# Tuning a minibinder against a retrotransposon polyprotein

The target is the retrovirus-related Pol polyprotein from transposon TNT 1-94, from fabids, possibly just one domain of it.

Target sequence: MARETSAAAMRTKLEKLYMRKSLMNRLYLKQRLYSFKMQEGKSIKDQMDEFNKIIDDLANVYVKIDDEDQAVKLLSSLPKSYEHFVDAMLYGREQKLTLEEVQSALNSKELKKK

Starting minibinder: QESEEDEEEADELIREVQRLATSLAKNIFENYLPDDDSSSEATRRLLRRRAARLIGDVIREATEIIDDIREEAEAAQ

Predicted structure:
Amino acid sequence: MARETSAAAMRTKLEKLYMRKSLMNRLYLKQRLYSFKMQEGKSIKDQMDEFNKIIDDLANVYVKIDDEDQAVKLLSSLPKSYEHFVDAMLYGREQKLTLEEVQSALNSKELKKK
Amino acid sequence: QESEEDEEEADELIREVQRLATSLAKNIFENYLPDDDSSSEATRRLLRRRAARLIGDVIREATEIIDDIREEAEAAQ
């Protein structure tokens, strides 16, 4: 009787600790997202893969970031040499920007540079 | 005794959440509101407005997490 009550109390404590760590992990993953910046001179494709990994990690813990927020964050992470690209993607839009649009336009831009 | 250790544990978690939220807000501010003039004014205005909303969301989420930690610590007493 006392051992079962003690085991139930321990299970409840472990469940609470797990939930706290899960909530903290959400904030840690959001920190990775909002601290993400691309470095000048490194492959844009490789750095987009890093960004997509962060988004995937967030999805795996059931954190949904609005698609427009993902698109804008990716634009904001680009090196300063991309400032005109960023302006072109954001200016004068009637429709919400999507992540696919940003990534497609970046891929097209990088292919033309070859 | 265990109650006192649970309160100390909760206080440590709360401080960590506060540090993370502060760091998040700082990162949003710095990444969306750069110091230079290179972007157009329209772009800067859009980014500033989005940064303010995102920072508000961070503060709200951190507050909710802190409230949950406090409620759990109080229920354990």

Every structure and outcome here is a computer prediction, with nothing measured in the lab.

## The second helix and the target's acidic patch

The first design combines S40D, R50N and L54Y, and is predicted to reduce affinity sharply compared with the starting binder, which remains the reference. R50, on the binder's second helix, forms salt bridges with target E68 and D69. The short, neutral asparagine loses both and only grazes target V72. In the binder's loop, S40's backbone hydrogen bond to target D87 gives way to an aspartate close to that like charge. Y54 keeps the leucine's contact with target Y34 and adds D69. Making the binder more negative beside acidic residues is a plausible cause, though the three replacements cannot be separated.

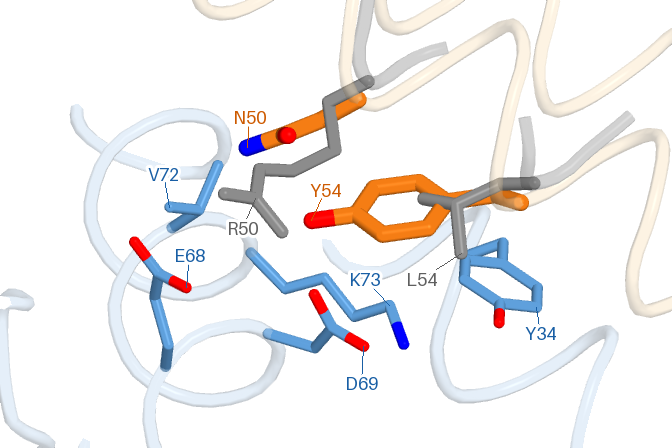
R50N and L54Y near target Y34, E68, D69, V72 and K73, with old side chains in gray, new ones in orange and target residues in blue. These views use one predicted model apiece and draw its polar contacts as dashes; a bond that most other predictions lack is treated as absent in the text.

Next comes D57K, probably a worse binder according to the model. D57, also on the second helix, has no steady contact with the target, whereas the lysine forms salt bridges with target D66 and D69. That looks favorable, so the contacts do not explain the decline. The replacement is dropped.

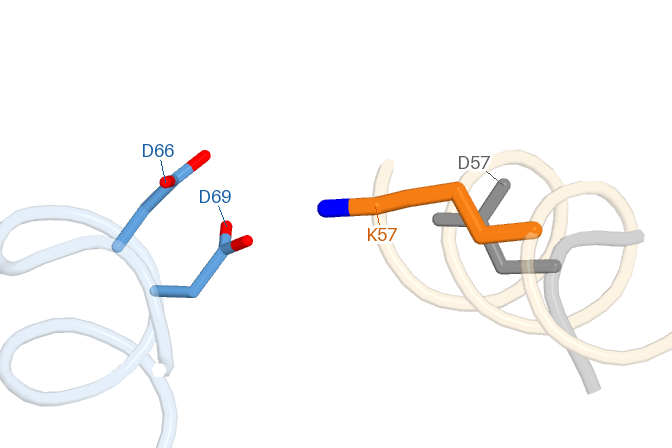
D57K with target D66 and D69.

Together, L46R, D68T and E72L are expected to make the binder stick more tightly. Near the start of the second helix, L46 hardly reaches target L90, while the arginine makes a salt bridge with target E68. Toward the other end, binder position 68 goes from no steady contact to resting on target L23, and position 72 moves from target K16 to M19. Both the new charge pair and the nonpolar packing could help, and none of the three can take sole credit. This design becomes the reference.

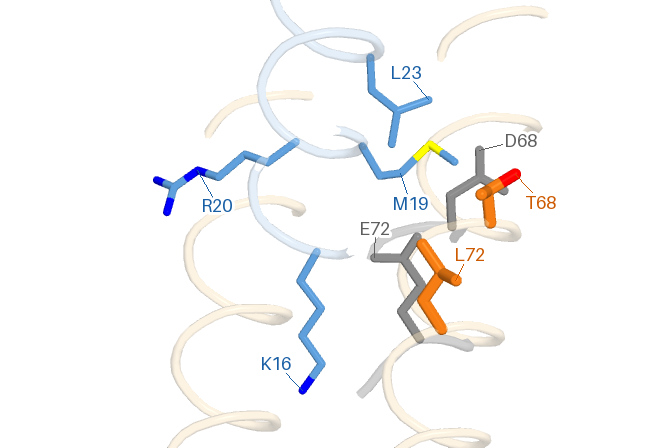
E72L and D68T with target K16, M19, R20 and L23.

## The first helix, the loop and the middle of the interface

The combination of L24E, N31Q and Y32F is predicted to reduce affinity greatly. In the reference, L24 on the binder's first helix lies against target K30, Q31 and Y34. N31, at the end of that helix, hydrogen bonds to target K73, S76 and the backbone of Y34. Y32, in the loop, hydrogen bonds to target D69 and touches V72. The new design cannot be placed on the target with confidence, so there are no new contacts to compare. Chemically, it puts a charge at a packing position, lengthens an amide and removes a hydroxyl, and any of these could matter.

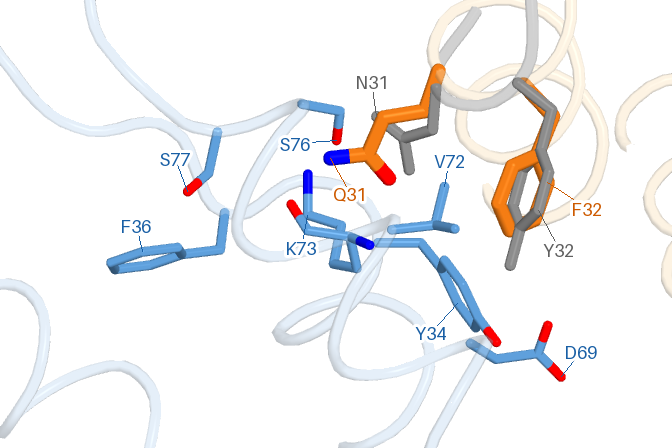
N31Q and Y32F, laid onto the earlier design's pose, with target Y34, F36, D69, V72, K73, S76 and S77.

For R50Y, the prediction is a worse binder. The reference's arginine pairs with three target acids: D66, E68 and D69. Tyrosine hydrogen bonds to E68 and packs against E68 and V72, but it cannot form salt bridges. The patch seems to favor a positive charge at this position, and R50 stays.

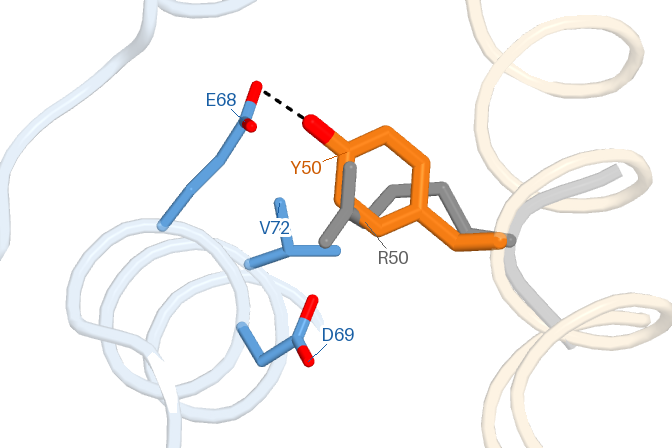
R50Y with target E68, D69 and V72, the old binder laid onto the new pose.

Y32L loosens the binder's predicted grip. Leucine preserves the contact with target V72 but has no hydroxyl to offer target D69, and the neighboring binder residue N31 loses its hold on target K73. Tyrosine probably suits this spot because it serves a nonpolar and a charged partner at once.

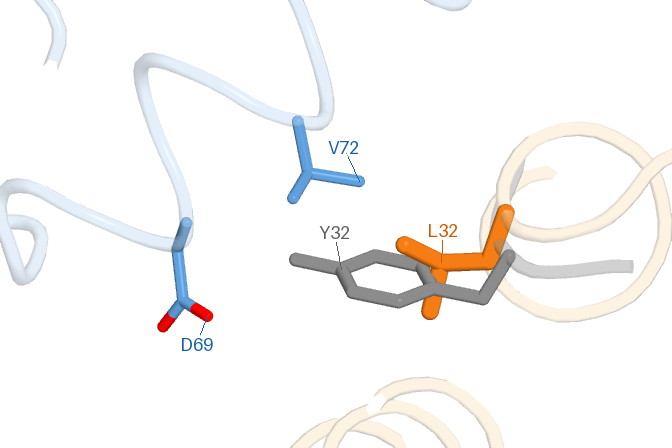
Y32L with target D69 and V72.

Combining Y32L with L54M and I65V is predicted to reduce affinity by a wide margin. Here L32 sits against target S76, having lost both of the tyrosine's partners, D69 and V72. M54 keeps target D69 and adds Y34, while V65 touches target L23 and L27 just as isoleucine does. The fall is larger than with Y32L alone, which suggests that one or both second-helix replacements add to the cost despite keeping their partners. The reference is unchanged.

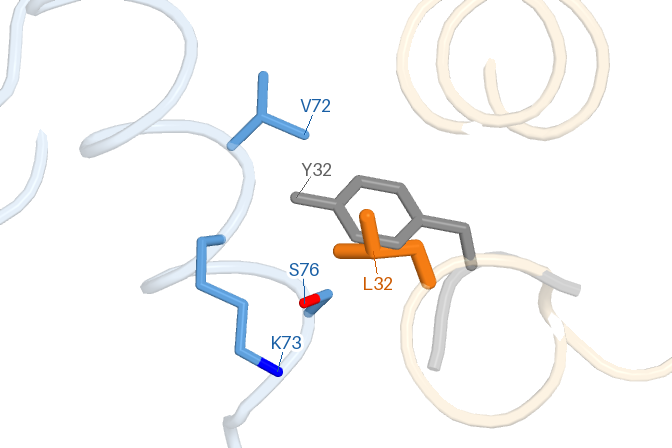
Y32L with target V72, K73 and S76, the old binder laid onto the new pose.

## Around target E68, V72 and K73

L47I gives what the model considers a much worse binder. Leucine at this second-helix position rests on target V72. Isoleucine meets target L90 instead, and binder S38 loses its hydrogen bond to target D87. The two side chains have the same volume but branch at different points, so shape may be the issue, though these contact changes hardly account for so large a drop.

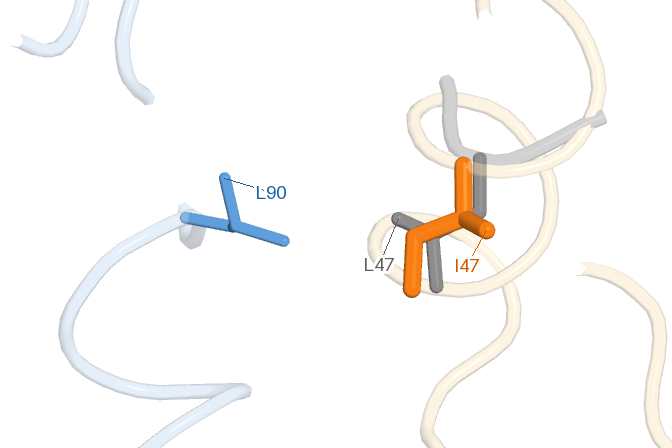
L47I with target L90, the old binder laid onto the new pose.

With R46D, the binder is expected to stick less tightly. The salt bridge to target E68 disappears, and the aspartate finds no steady partner. Hydrogen bonds from binder N27 to target Q31 and from binder N31 to target K73 also go. A short, negative side chain seems poorly suited to facing a glutamate, and R46 is kept.

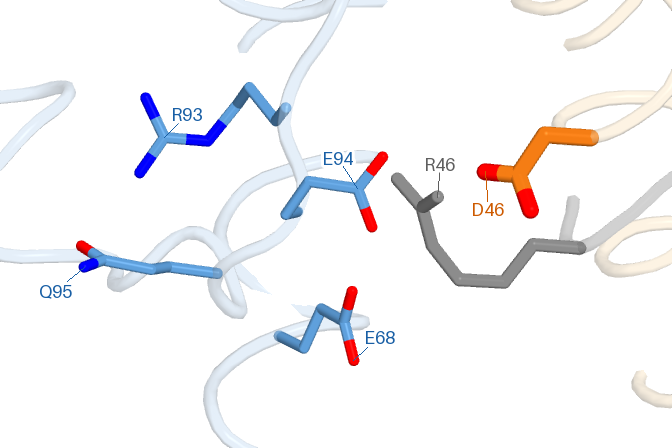
R46D with target E68, R93, E94 and Q95.

N31E is predicted to lower affinity relative to the reference. Glutamate turns the hydrogen bond with target K73 into a salt bridge and still bonds to target S76, but it loses the bond to the backbone of target Y34. Elsewhere, binder Y32, L47 and R50 lose contacts with target D69, V72 and D66, respectively. The new charge pair apparently does not repay these losses.

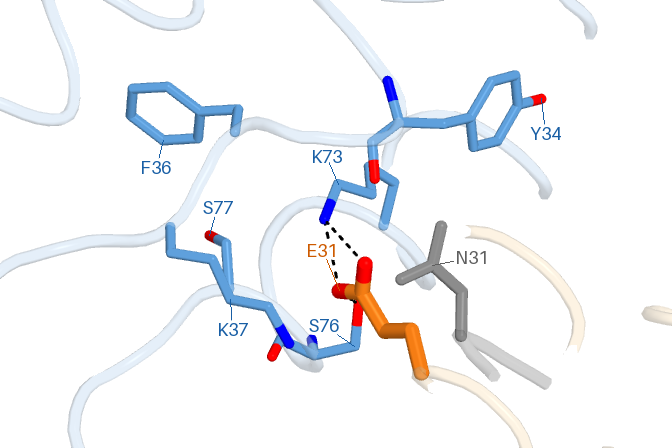
N31E with target Y34, F36, K37, K73, S76 and S77.

At the same position, N31F also comes out as a probably weaker binder. The ring packs against target K37, K73 and S76, but makes none of the asparagine's hydrogen bonds. Binder L47 again loses target V72. Since both a charged and an aromatic side chain fall short, this site may prefer a small, neutral, polar one. N31 stays.

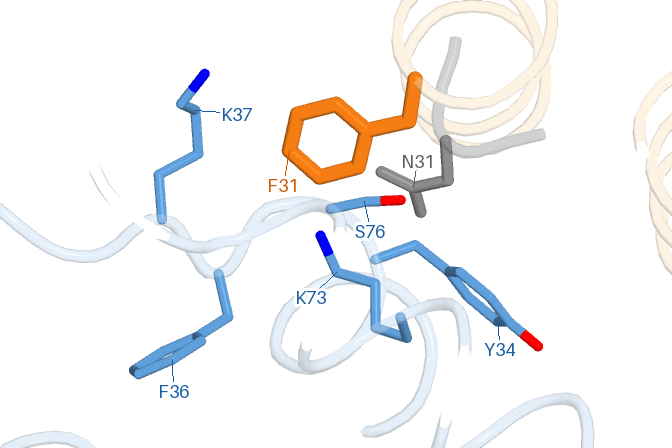
N31F with target Y34, F36, K37, K73 and S76.

R46K leaves the binder holding on less tightly in the prediction. Lysine keeps the positive charge, yet it makes no salt bridge with target E68 and only brushes target L90 and R93. Taken with R46D, this suggests that the bridge matters and that arginine's reach and broad charged tip help to form it. The reference keeps its arginine.

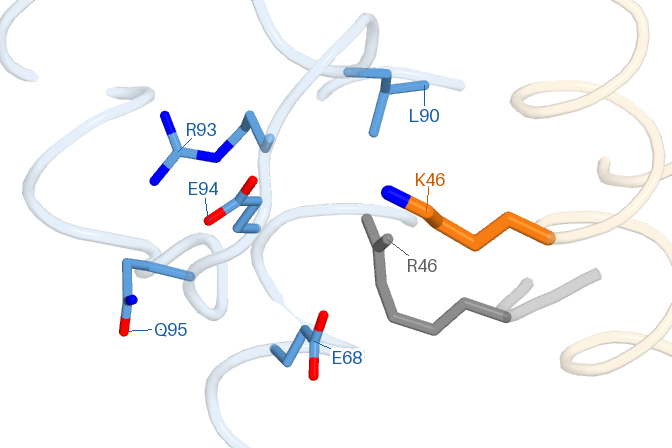
R46K with target E68, L90, R93, E94 and Q95.

L47Y is predicted to enhance affinity for the target. Where leucine reaches target V72 and isoleucine reaches target L90, the larger tyrosine touches both. Spanning these two nonpolar residues is a likely source of the gain. Binder N31 also rearranges, giving up its earlier contacts with target K73 for backbone hydrogen bonds to K73 and S76 and packing against target K37. This design is the new reference, with Y47 joining R46, T68 and L72.

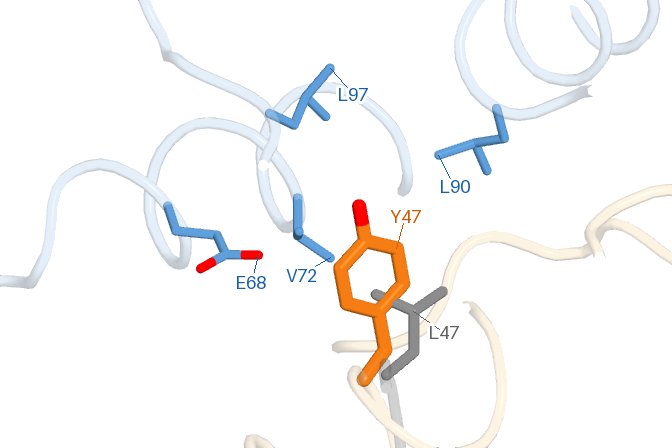
L47Y with target E68, V72, L90 and L97.

## Along the target helix from L23 to Y34

The model rates I65S as a worse binder. I65, on the binder's second helix, covers target L23 and L27, whereas the small, polar serine reaches only L23. This pair of leucines probably needs a larger hydrophobic partner, so the isoleucine stays.

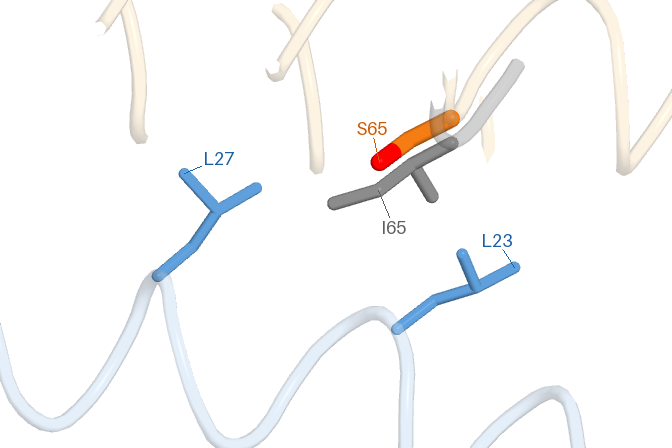
I65S with target L23 and L27.

L24E on its own is expected to make the binder stick far less tightly. Leucine nestles against target K30, Q31 and Y34, and with glutamate in its place the model finds no reliable binding arrangement. Although K30 could offer an opposite charge, the likely problem is forcing a carboxylate into a tightly packed site. This replacement alone could account for the result of the earlier design that contains it, which leaves the effects of N31Q and Y32F unknown.

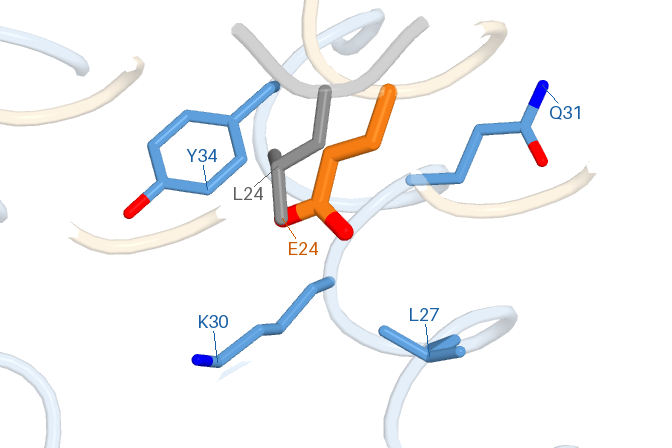
L24E with target L27, K30, Q31 and Y34.

A design with N27L, R50V and D57K is predicted to reduce affinity steeply. Binder N27 hydrogen bonds to target Q31 and touches Y34, while leucine only packs against target Q31 and S35. V50 exchanges the salt bridges with the acidic patch for a contact with target V72. K57, unlike the aspartate, pairs with target D66 and D69, but that does not rescue the design. The binder shifts, and its E16 and L20 both lose target Y28. Losing R50 and adding K57 are each unfavorable in earlier designs, so the role of N27L is unclear. None of the three is kept.

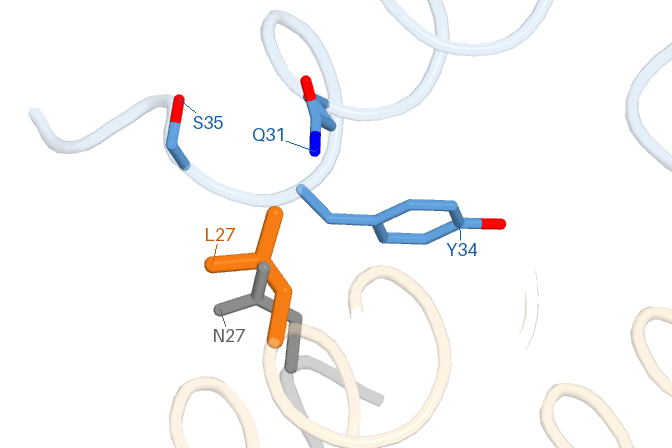
N27L with target Q31, Y34 and S35.

## What this target wants from a binder

The best design overall carries L46R, L47Y, D68T and E72L. Its modelled interface is confident, and it is predicted to bind far better than the starting binder.

Its sequence: QESEEDEEEADELIREVQRLATSLAKNIFENYLPDDDSSSEATRRRYRRRAARLIGDVIREATEIIDTIRELAEAAQ

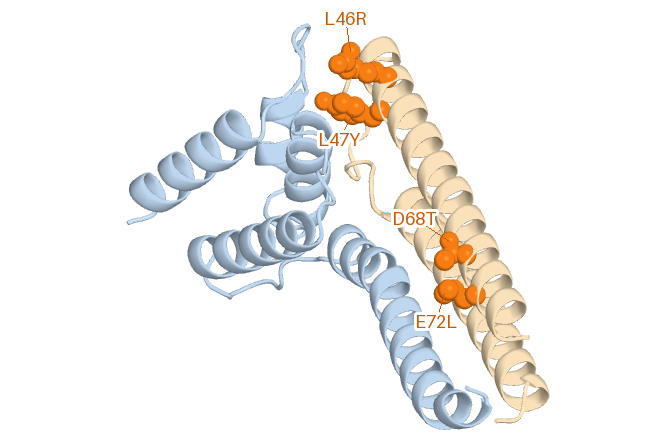
The whole final complex, with the target in pale blue, the binder in pale orange and side chains that differ from the start as orange spheres.

The predictions favor hydrophobic side chains along the target helix: leucine at binder position 24 against target K30, Q31 and Y34, and isoleucine at 65 over target L23 and L27. Binder L13, V17, L20 and I28 extend this packing, though no design tests them. T68 and L72 arrive together with R46, so their own value is uncertain.

Facing the acidic patch of target D66, E68 and D69, the predictions favor arginine at binder positions 46 and 50. Around target V72 they favor two tyrosines, one at 32 that also hydrogen bonds to D69 and one at 47 that also reaches L90. Asparagine is the preferred residue among those tried at 31.

They argue against a negative charge at binder position 24 or 46, a small polar residue at 65, and glutamate or phenylalanine at 31. They also discourage the seemingly mild replacements R46K and L47I, as well as lysine at 57, where extra salt bridges still come with weaker predicted binding.